# Mutating an antibody against a bacterial DUF4143 domain-containing protein

Target sequence: MVDQVIRILGARNEECFFWSTHAGAELDLLVIRGDHRIGFEIKRTTSPAITPSMRISLSDLNLKSIDVIHAGDKTFQLSEKIRAVALPNLLTDLKKLPKF

Starting antibody Fv: VH: EVKLQQSGAELVKPGASVKLSCTASGFGRTIYAIHWVKQRPGQGLEWIGRIVVQFGLTKYDPKFQGKATITVDMYSNIAYLRLTSLTSEDTAVYYCGRVNLKYTSFLWGAGTTVTVSS VL: DIELTQSPSSVPVTLGESVSISCRSSTSLEYDNAEDLLYWFLQRPGQSPQLLIYYVSRRASGVSDRFSGSGSGTDFTLRISRVEAGDFGVYYCLQNQNSLLTFGSGTKLEIK

The target site combines strand residues, including Phe17 and Trp19, with a loop and helical stretch from Ile50 to Leu61. Numbering runs sequentially along each chain, not by an antibody scheme. All structures and outcomes here are computed, and no binding has been measured. Each design is compared with the template, the best design so far, and its mutations carry forward only if it ranks higher.

## Design 1

What happens with heavy-chain p.Leu57Lys and light-chain p.Leu29Tyr?

Prediction: The design ranks far lower. In the template, heavy-chain Leu57 rests against target Leu61, and light-chain Leu29 grazes target Arg55. A charge beside Leu61 may be unfavorable, but the mutant cannot be placed reliably, so its contacts are unknown.

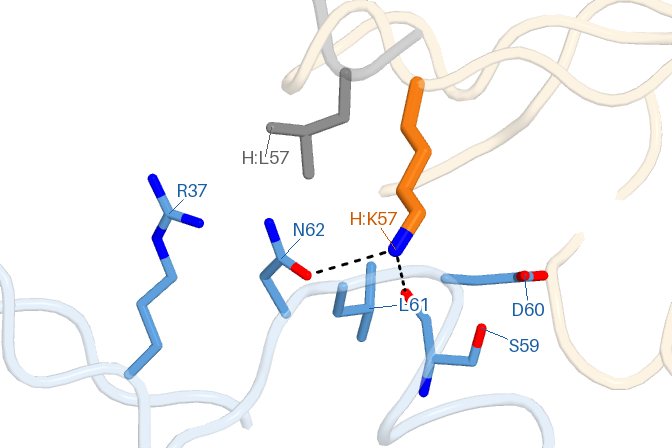
Heavy-chain p.Leu57Lys, with the old side chain gray, the new one orange, and target residues including Asp60 and Leu61 blue. Only one of the repeated predictions is pictured each time, with dashes for its possible hydrogen bonds; only those that persist from model to model count as bonds in the text.

## Design 2

How do light-chain p.Leu37Tyr and p.Ser99Ile fare?

Prediction: Binding is expected to weaken. Light-chain Leu37 lies against target Arg55 and Ile56, while light-chain Ser99 hydrogen-bonds to target Ser59 and Asp60. Tyrosine's bulk or the missing serine hydroxyl could be responsible, although the new binding geometry is uncertain.

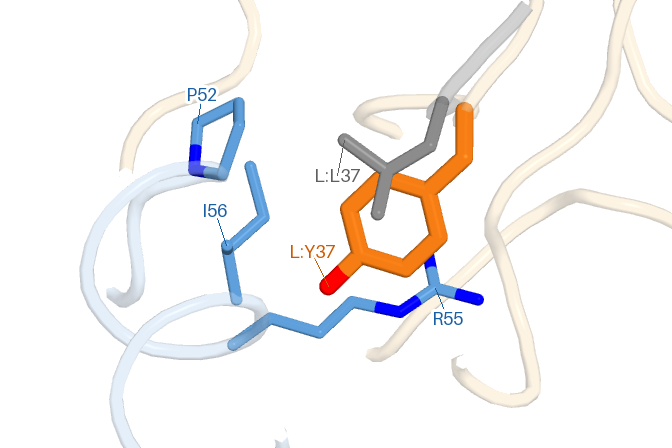
Light-chain p.Leu37Tyr overlaid on the template's pose, with target Pro52, Arg55 and Ile56.

## Design 3

What follows from heavy-chain p.Phe55Glu and p.Tyr103Asn?

Prediction: The ranking hardly moves. Heavy-chain position 55 trades hydrophobic contact with target Phe17, Leu30, Ile32 and Leu61 for a salt bridge to target Arg37. Heavy-chain Asn103 still meets target Ile56 but lacks tyrosine's hydrogen bond to Asp60. The new charge pair may offset these losses.

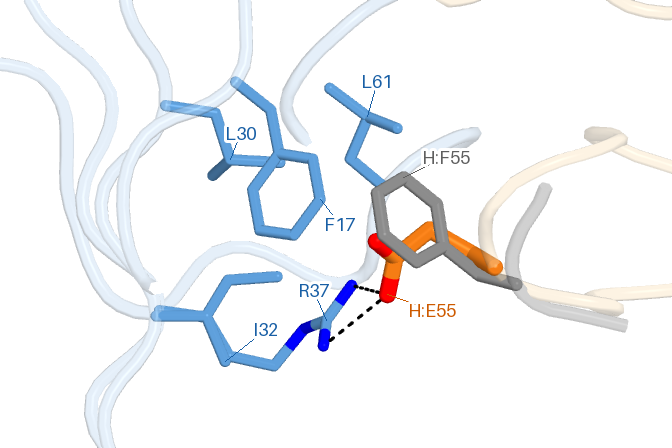
Heavy-chain p.Phe55Glu with target Phe17, Leu30, Ile32, Arg37 and Leu61.

## Design 4

Where do heavy-chain p.Phe55Val and light-chain p.Tyr31Trp rank?

Prediction: About level with the template. Heavy-chain Val55 scarcely reaches the hydrophobic patch, while light-chain Trp31 keeps contact with target Arg55 and adds Ile50. This and new contacts elsewhere may compensate for the missing phenylalanine ring.

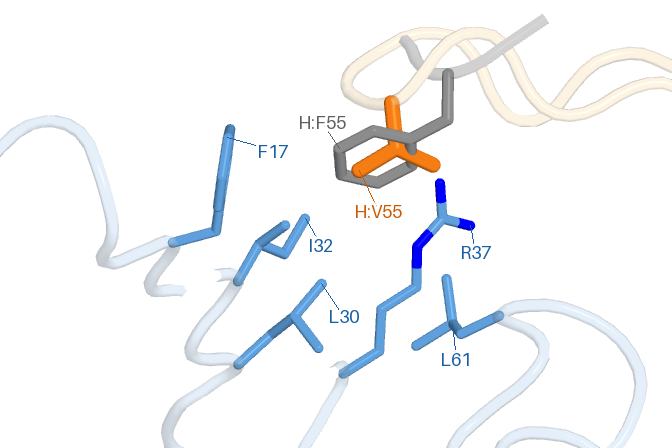
Heavy-chain p.Phe55Val with target Phe17, Leu30, Ile32 and Leu61.

## Design 5

What do heavy-chain p.Leu57Ile and light-chain p.Tyr31Val do?

Prediction: They bring a predicted gain and enter the template. Heavy-chain Ile57 meets target Leu61, and light-chain Val31 meets target Arg55, just as their predecessors do. These unchanged partners leave the gain unexplained.

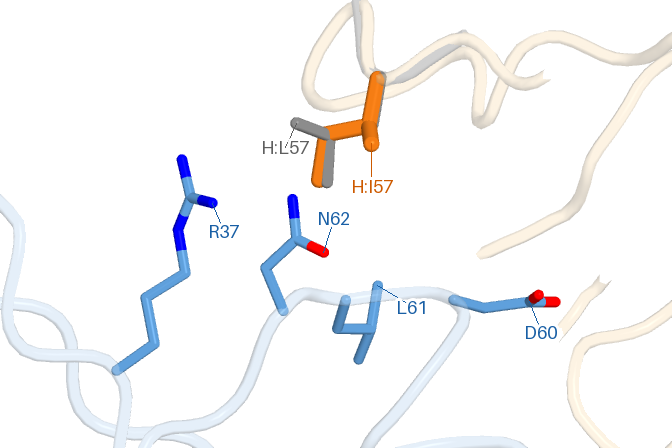
Heavy-chain p.Leu57Ile with target Arg37, Asp60, Leu61 and Asn62.

## Design 6

How do heavy-chain p.Arg50Glu and light-chain p.Val31Gln affect the model?

Prediction: The design is predicted to bind much more weakly. Heavy-chain Arg50 forms a salt bridge with target Asp60, which glutamate would probably repel. Light-chain Gln31 also replaces a nonpolar neighbor of target Arg55. No dependable complex emerges to show either effect.

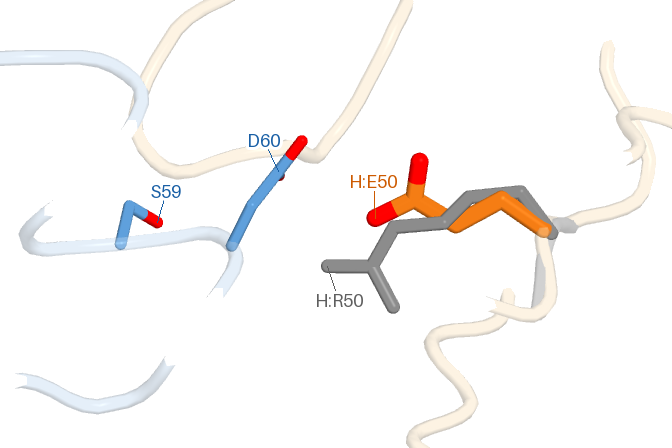
Heavy-chain p.Arg50Glu overlaid on the template's pose, with target Ser59 and Asp60.

## Design 7

What comes of light-chain p.Ala34Ser and p.Leu37Ile?

Prediction: This design ranks higher and becomes the template. Light-chain Ser34 retains alanine's contacts with target Ile50 and Thr51 and adds a hydrogen bond to Arg55. Light-chain Ile37 keeps leucine's partners, target Pro52, Arg55 and Ile56. The added bond plausibly helps, but neither mutation is tested alone.

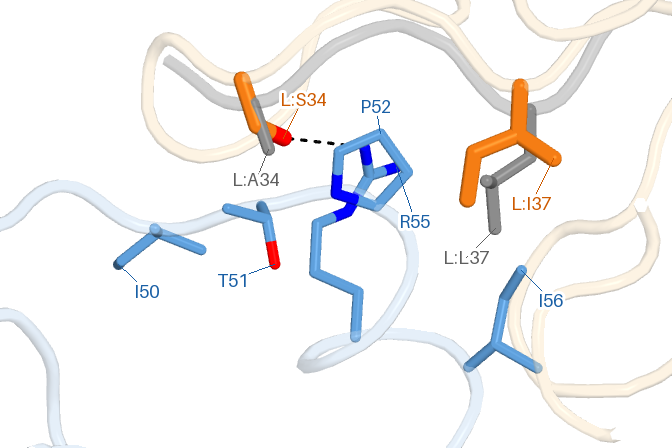
Light-chain p.Ala34Ser and p.Leu37Ile with target Ile50, Thr51, Pro52, Arg55 and Ile56.

## Design 8

How do heavy-chain p.Ile57Ser and p.Leu101Val compare with the template?

Prediction: They give a predicted loss. Both shorter side chains lose contact with target Leu61: heavy-chain Ser57 only brushes target Asp60, and heavy-chain Val101 keeps just target Trp19. Uncovering Leu61 may outweigh new contacts with target Phe17 and Phe18.

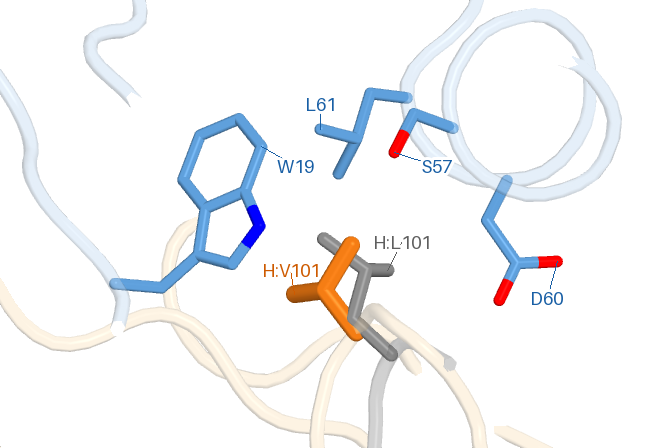
Heavy-chain p.Leu101Val with target Trp19, Ser57, Asp60 and Leu61.

## Design 9

What is the effect of light-chain p.Leu29Asp and p.Tyr39Lys?

Prediction: The design ranks much lower. Light-chain Leu29 and Tyr39 only skim target Arg55 and Ile56, respectively, and neither replacement makes a lasting contact. Packing against target Arg55 and Asp60 diminishes elsewhere, suggesting that the charges disturb the antibody's own shape.

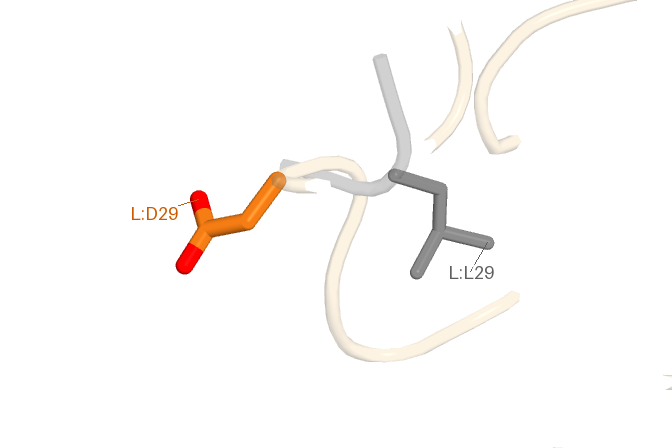
Light-chain p.Leu29Asp, with no target residue near enough to draw.

## Design 10

What happens with heavy-chain p.Leu101Ala and light-chain p.Ser99Glu?

Prediction: Much weaker binding is expected. Heavy-chain Ala101 touches target Trp19 but no longer Leu61. Light-chain Glu99 rests on target Ser59 without serine's hydrogen bonds to Ser59 and Asp60. Lost packing, lost bonds and repulsion from Asp60 could all contribute.

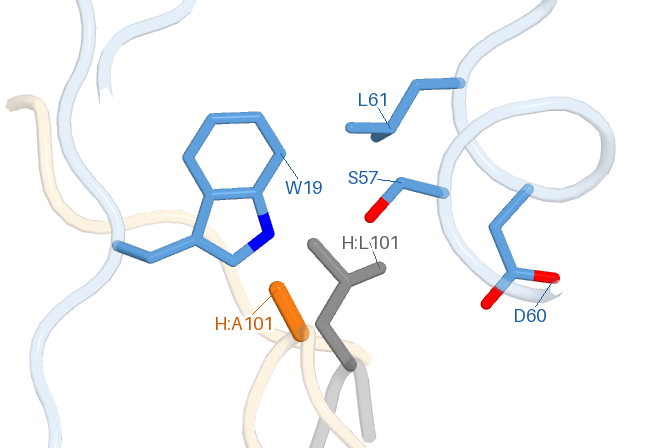
Heavy-chain p.Leu101Ala with target Trp19, Ser57, Asp60 and Leu61.

## Design 11

How do heavy-chain p.Arg29Leu and p.Ile31Met fare?

Prediction: The design is predicted to bind much more tightly, and both mutations carry forward. Heavy-chain Met31 preserves isoleucine's contact with target Trp19 and adds a backbone hydrogen bond to it. Heavy-chain Gln54 and Phe55 now also meet Trp19, and heavy-chain Tyr32 reaches target Thr21. Heavy-chain position 29 has no stable target contact before or after, but may influence how the loop settles.

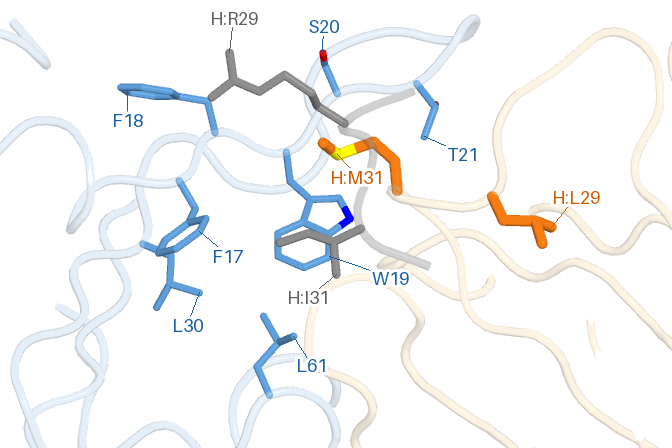
Heavy-chain p.Ile31Met and p.Arg29Leu with target residues including Phe17, Trp19 and Thr21.

## Design 12

Where do heavy-chain p.Tyr32Arg and light-chain p.Glu35Asn rank?

Prediction: Far lower than the template. Heavy-chain Arg32 loses tyrosine's contact with target Thr21, and hydrogen bonds to target Trp19 and Glu26 disappear elsewhere. Light-chain Asn35 preserves the contact with target Pro52 and the backbone bond to Arg55, so the heavy-chain mutation seems the likelier cause, though it is not isolated.

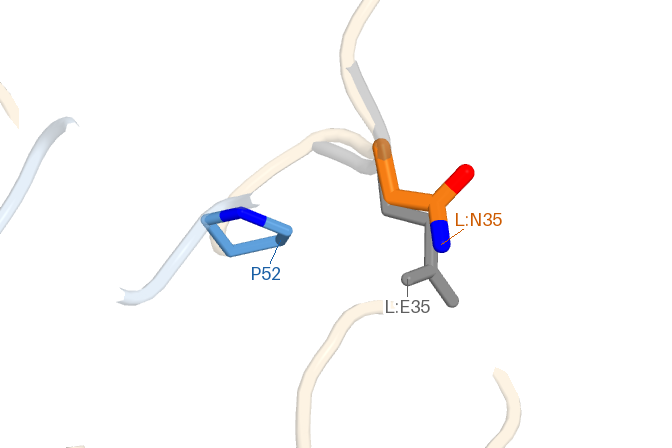
Light-chain p.Glu35Asn with target Pro52.

## Design 13

What follows from light-chain p.Asp32Met and p.Ser34Trp?

Prediction: The predicted loss is large. Light-chain Met32 lacks aspartate's contact with target Ile50. Light-chain Trp34 still touches Ile50 but gives up target Thr51 and the hydrogen bond to Arg55. Tryptophan may be too bulky beside this target loop.

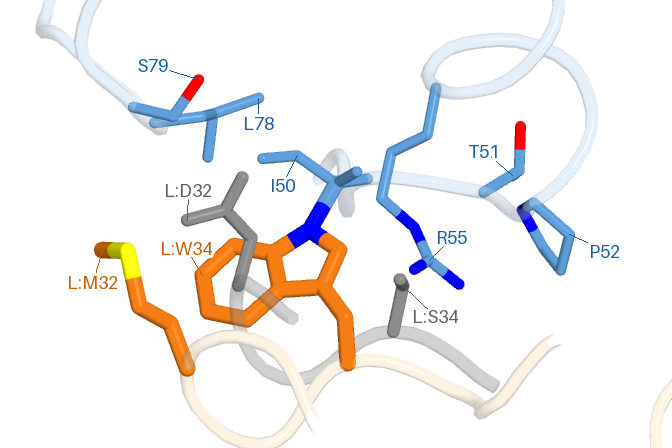
Light-chain p.Ser34Trp and p.Asp32Met with target Ile50, Thr51, Pro52 and Arg55.

## Design 14

What do heavy-chain p.Leu101Trp and light-chain p.Tyr55Ser do?

Prediction: Modelled binding weakens sharply. Heavy-chain Trp101 retains target Trp19 and Leu61 but loses leucine's contacts with Glu26 and Leu27, including the backbone bond to Glu26. Light-chain Ser55 hardly reaches target Pro52, where tyrosine rests. Crowding at one position and lost packing at the other may both matter.

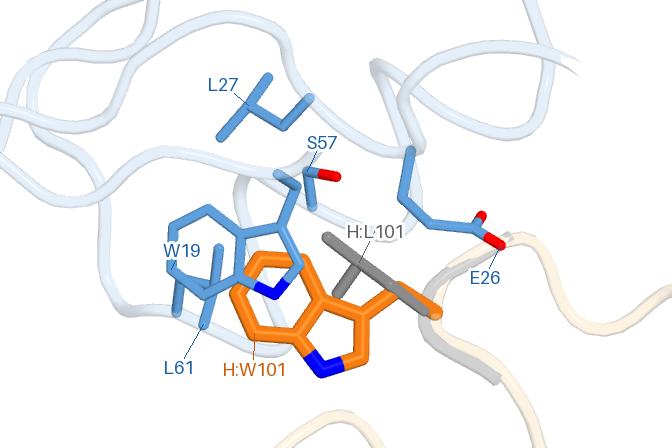
Heavy-chain p.Leu101Trp with target Trp19, Glu26, Leu27 and Leu61.

## Design 15

What comes of heavy-chain p.Thr30Val and p.Val52Ile?

Prediction: The ranking is essentially unchanged, so the template stays. Heavy-chain position 30 still grazes target Trp19, and heavy-chain position 52 still lies against target Trp19 and Asp60. These similarly shaped replacements appear tolerated, although heavy-chain Arg50 loses its packing against Asp60.

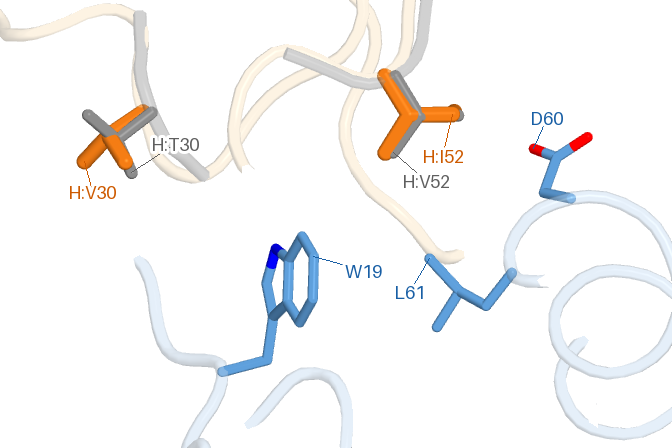
Heavy-chain p.Val52Ile and p.Thr30Val with target Trp19, Asp60 and Leu61.

## What this target wants from a binder

Design 11 is the best overall, ranking far higher than the start with a confidently modelled interface. It carries heavy-chain p.Arg29Leu, p.Ile31Met and p.Leu57Ile, and light-chain p.Tyr31Val, p.Ala34Ser and p.Leu37Ile.

Final sequence: VH: EVKLQQSGAELVKPGASVKLSCTASGFGLTMYAIHWVKQRPGQGLEWIGRIVVQFGITKYDPKFQGKATITVDMYSNIAYLRLTSLTSEDTAVYYCGRVNLKYTSFLWGAGTTVTVSS VL: DIELTQSPSSVPVTLGESVSISCRSSTSLEVDNSEDILYWFLQRPGQSPQLLIYYVSRRASGVSDRFSGSGSGTDFTLRISRVEAGDFGVYYCLQNQNSLLTFGSGTKLEIK

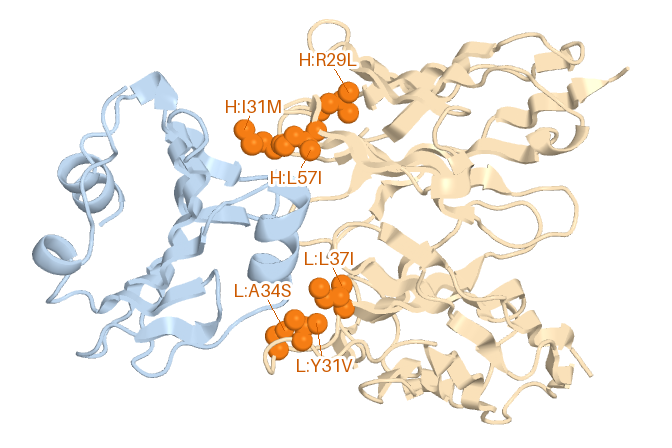
The final complex, with the target pale blue, the antibody pale orange, and side chains that differ from the start as orange spheres.

Because mutations come in pairs, preferences at single positions are inferences. On the heavy chain, the predictions favor hydrophobic cover for target Trp19 and Leu61 from Met31, Ile57 and Leu101, with Tyr32 against target Thr21. Leucine seems the best size tried at heavy-chain position 101, since designs with alanine, valine or tryptophan all rank lower. Heavy-chain Phe55 and Tyr103 appear more replaceable despite their contacts.

Around target Ser59 and Asp60, the predictions favor a positive charge at heavy-chain position 50 and a small hydrogen-bonding residue at light-chain position 99. Along target Ile50 to Ile56, they favor compact, branched light-chain Val31 and Ile37, with a small light-chain Ser34 bonding to target Arg55.

They disfavor acidic residues facing target Asp60, polar replacements at heavy-chain position 57, large rings at light-chain positions 34 and 37, and charges at light-chain positions 29 and 39, even though those positions make little direct contact.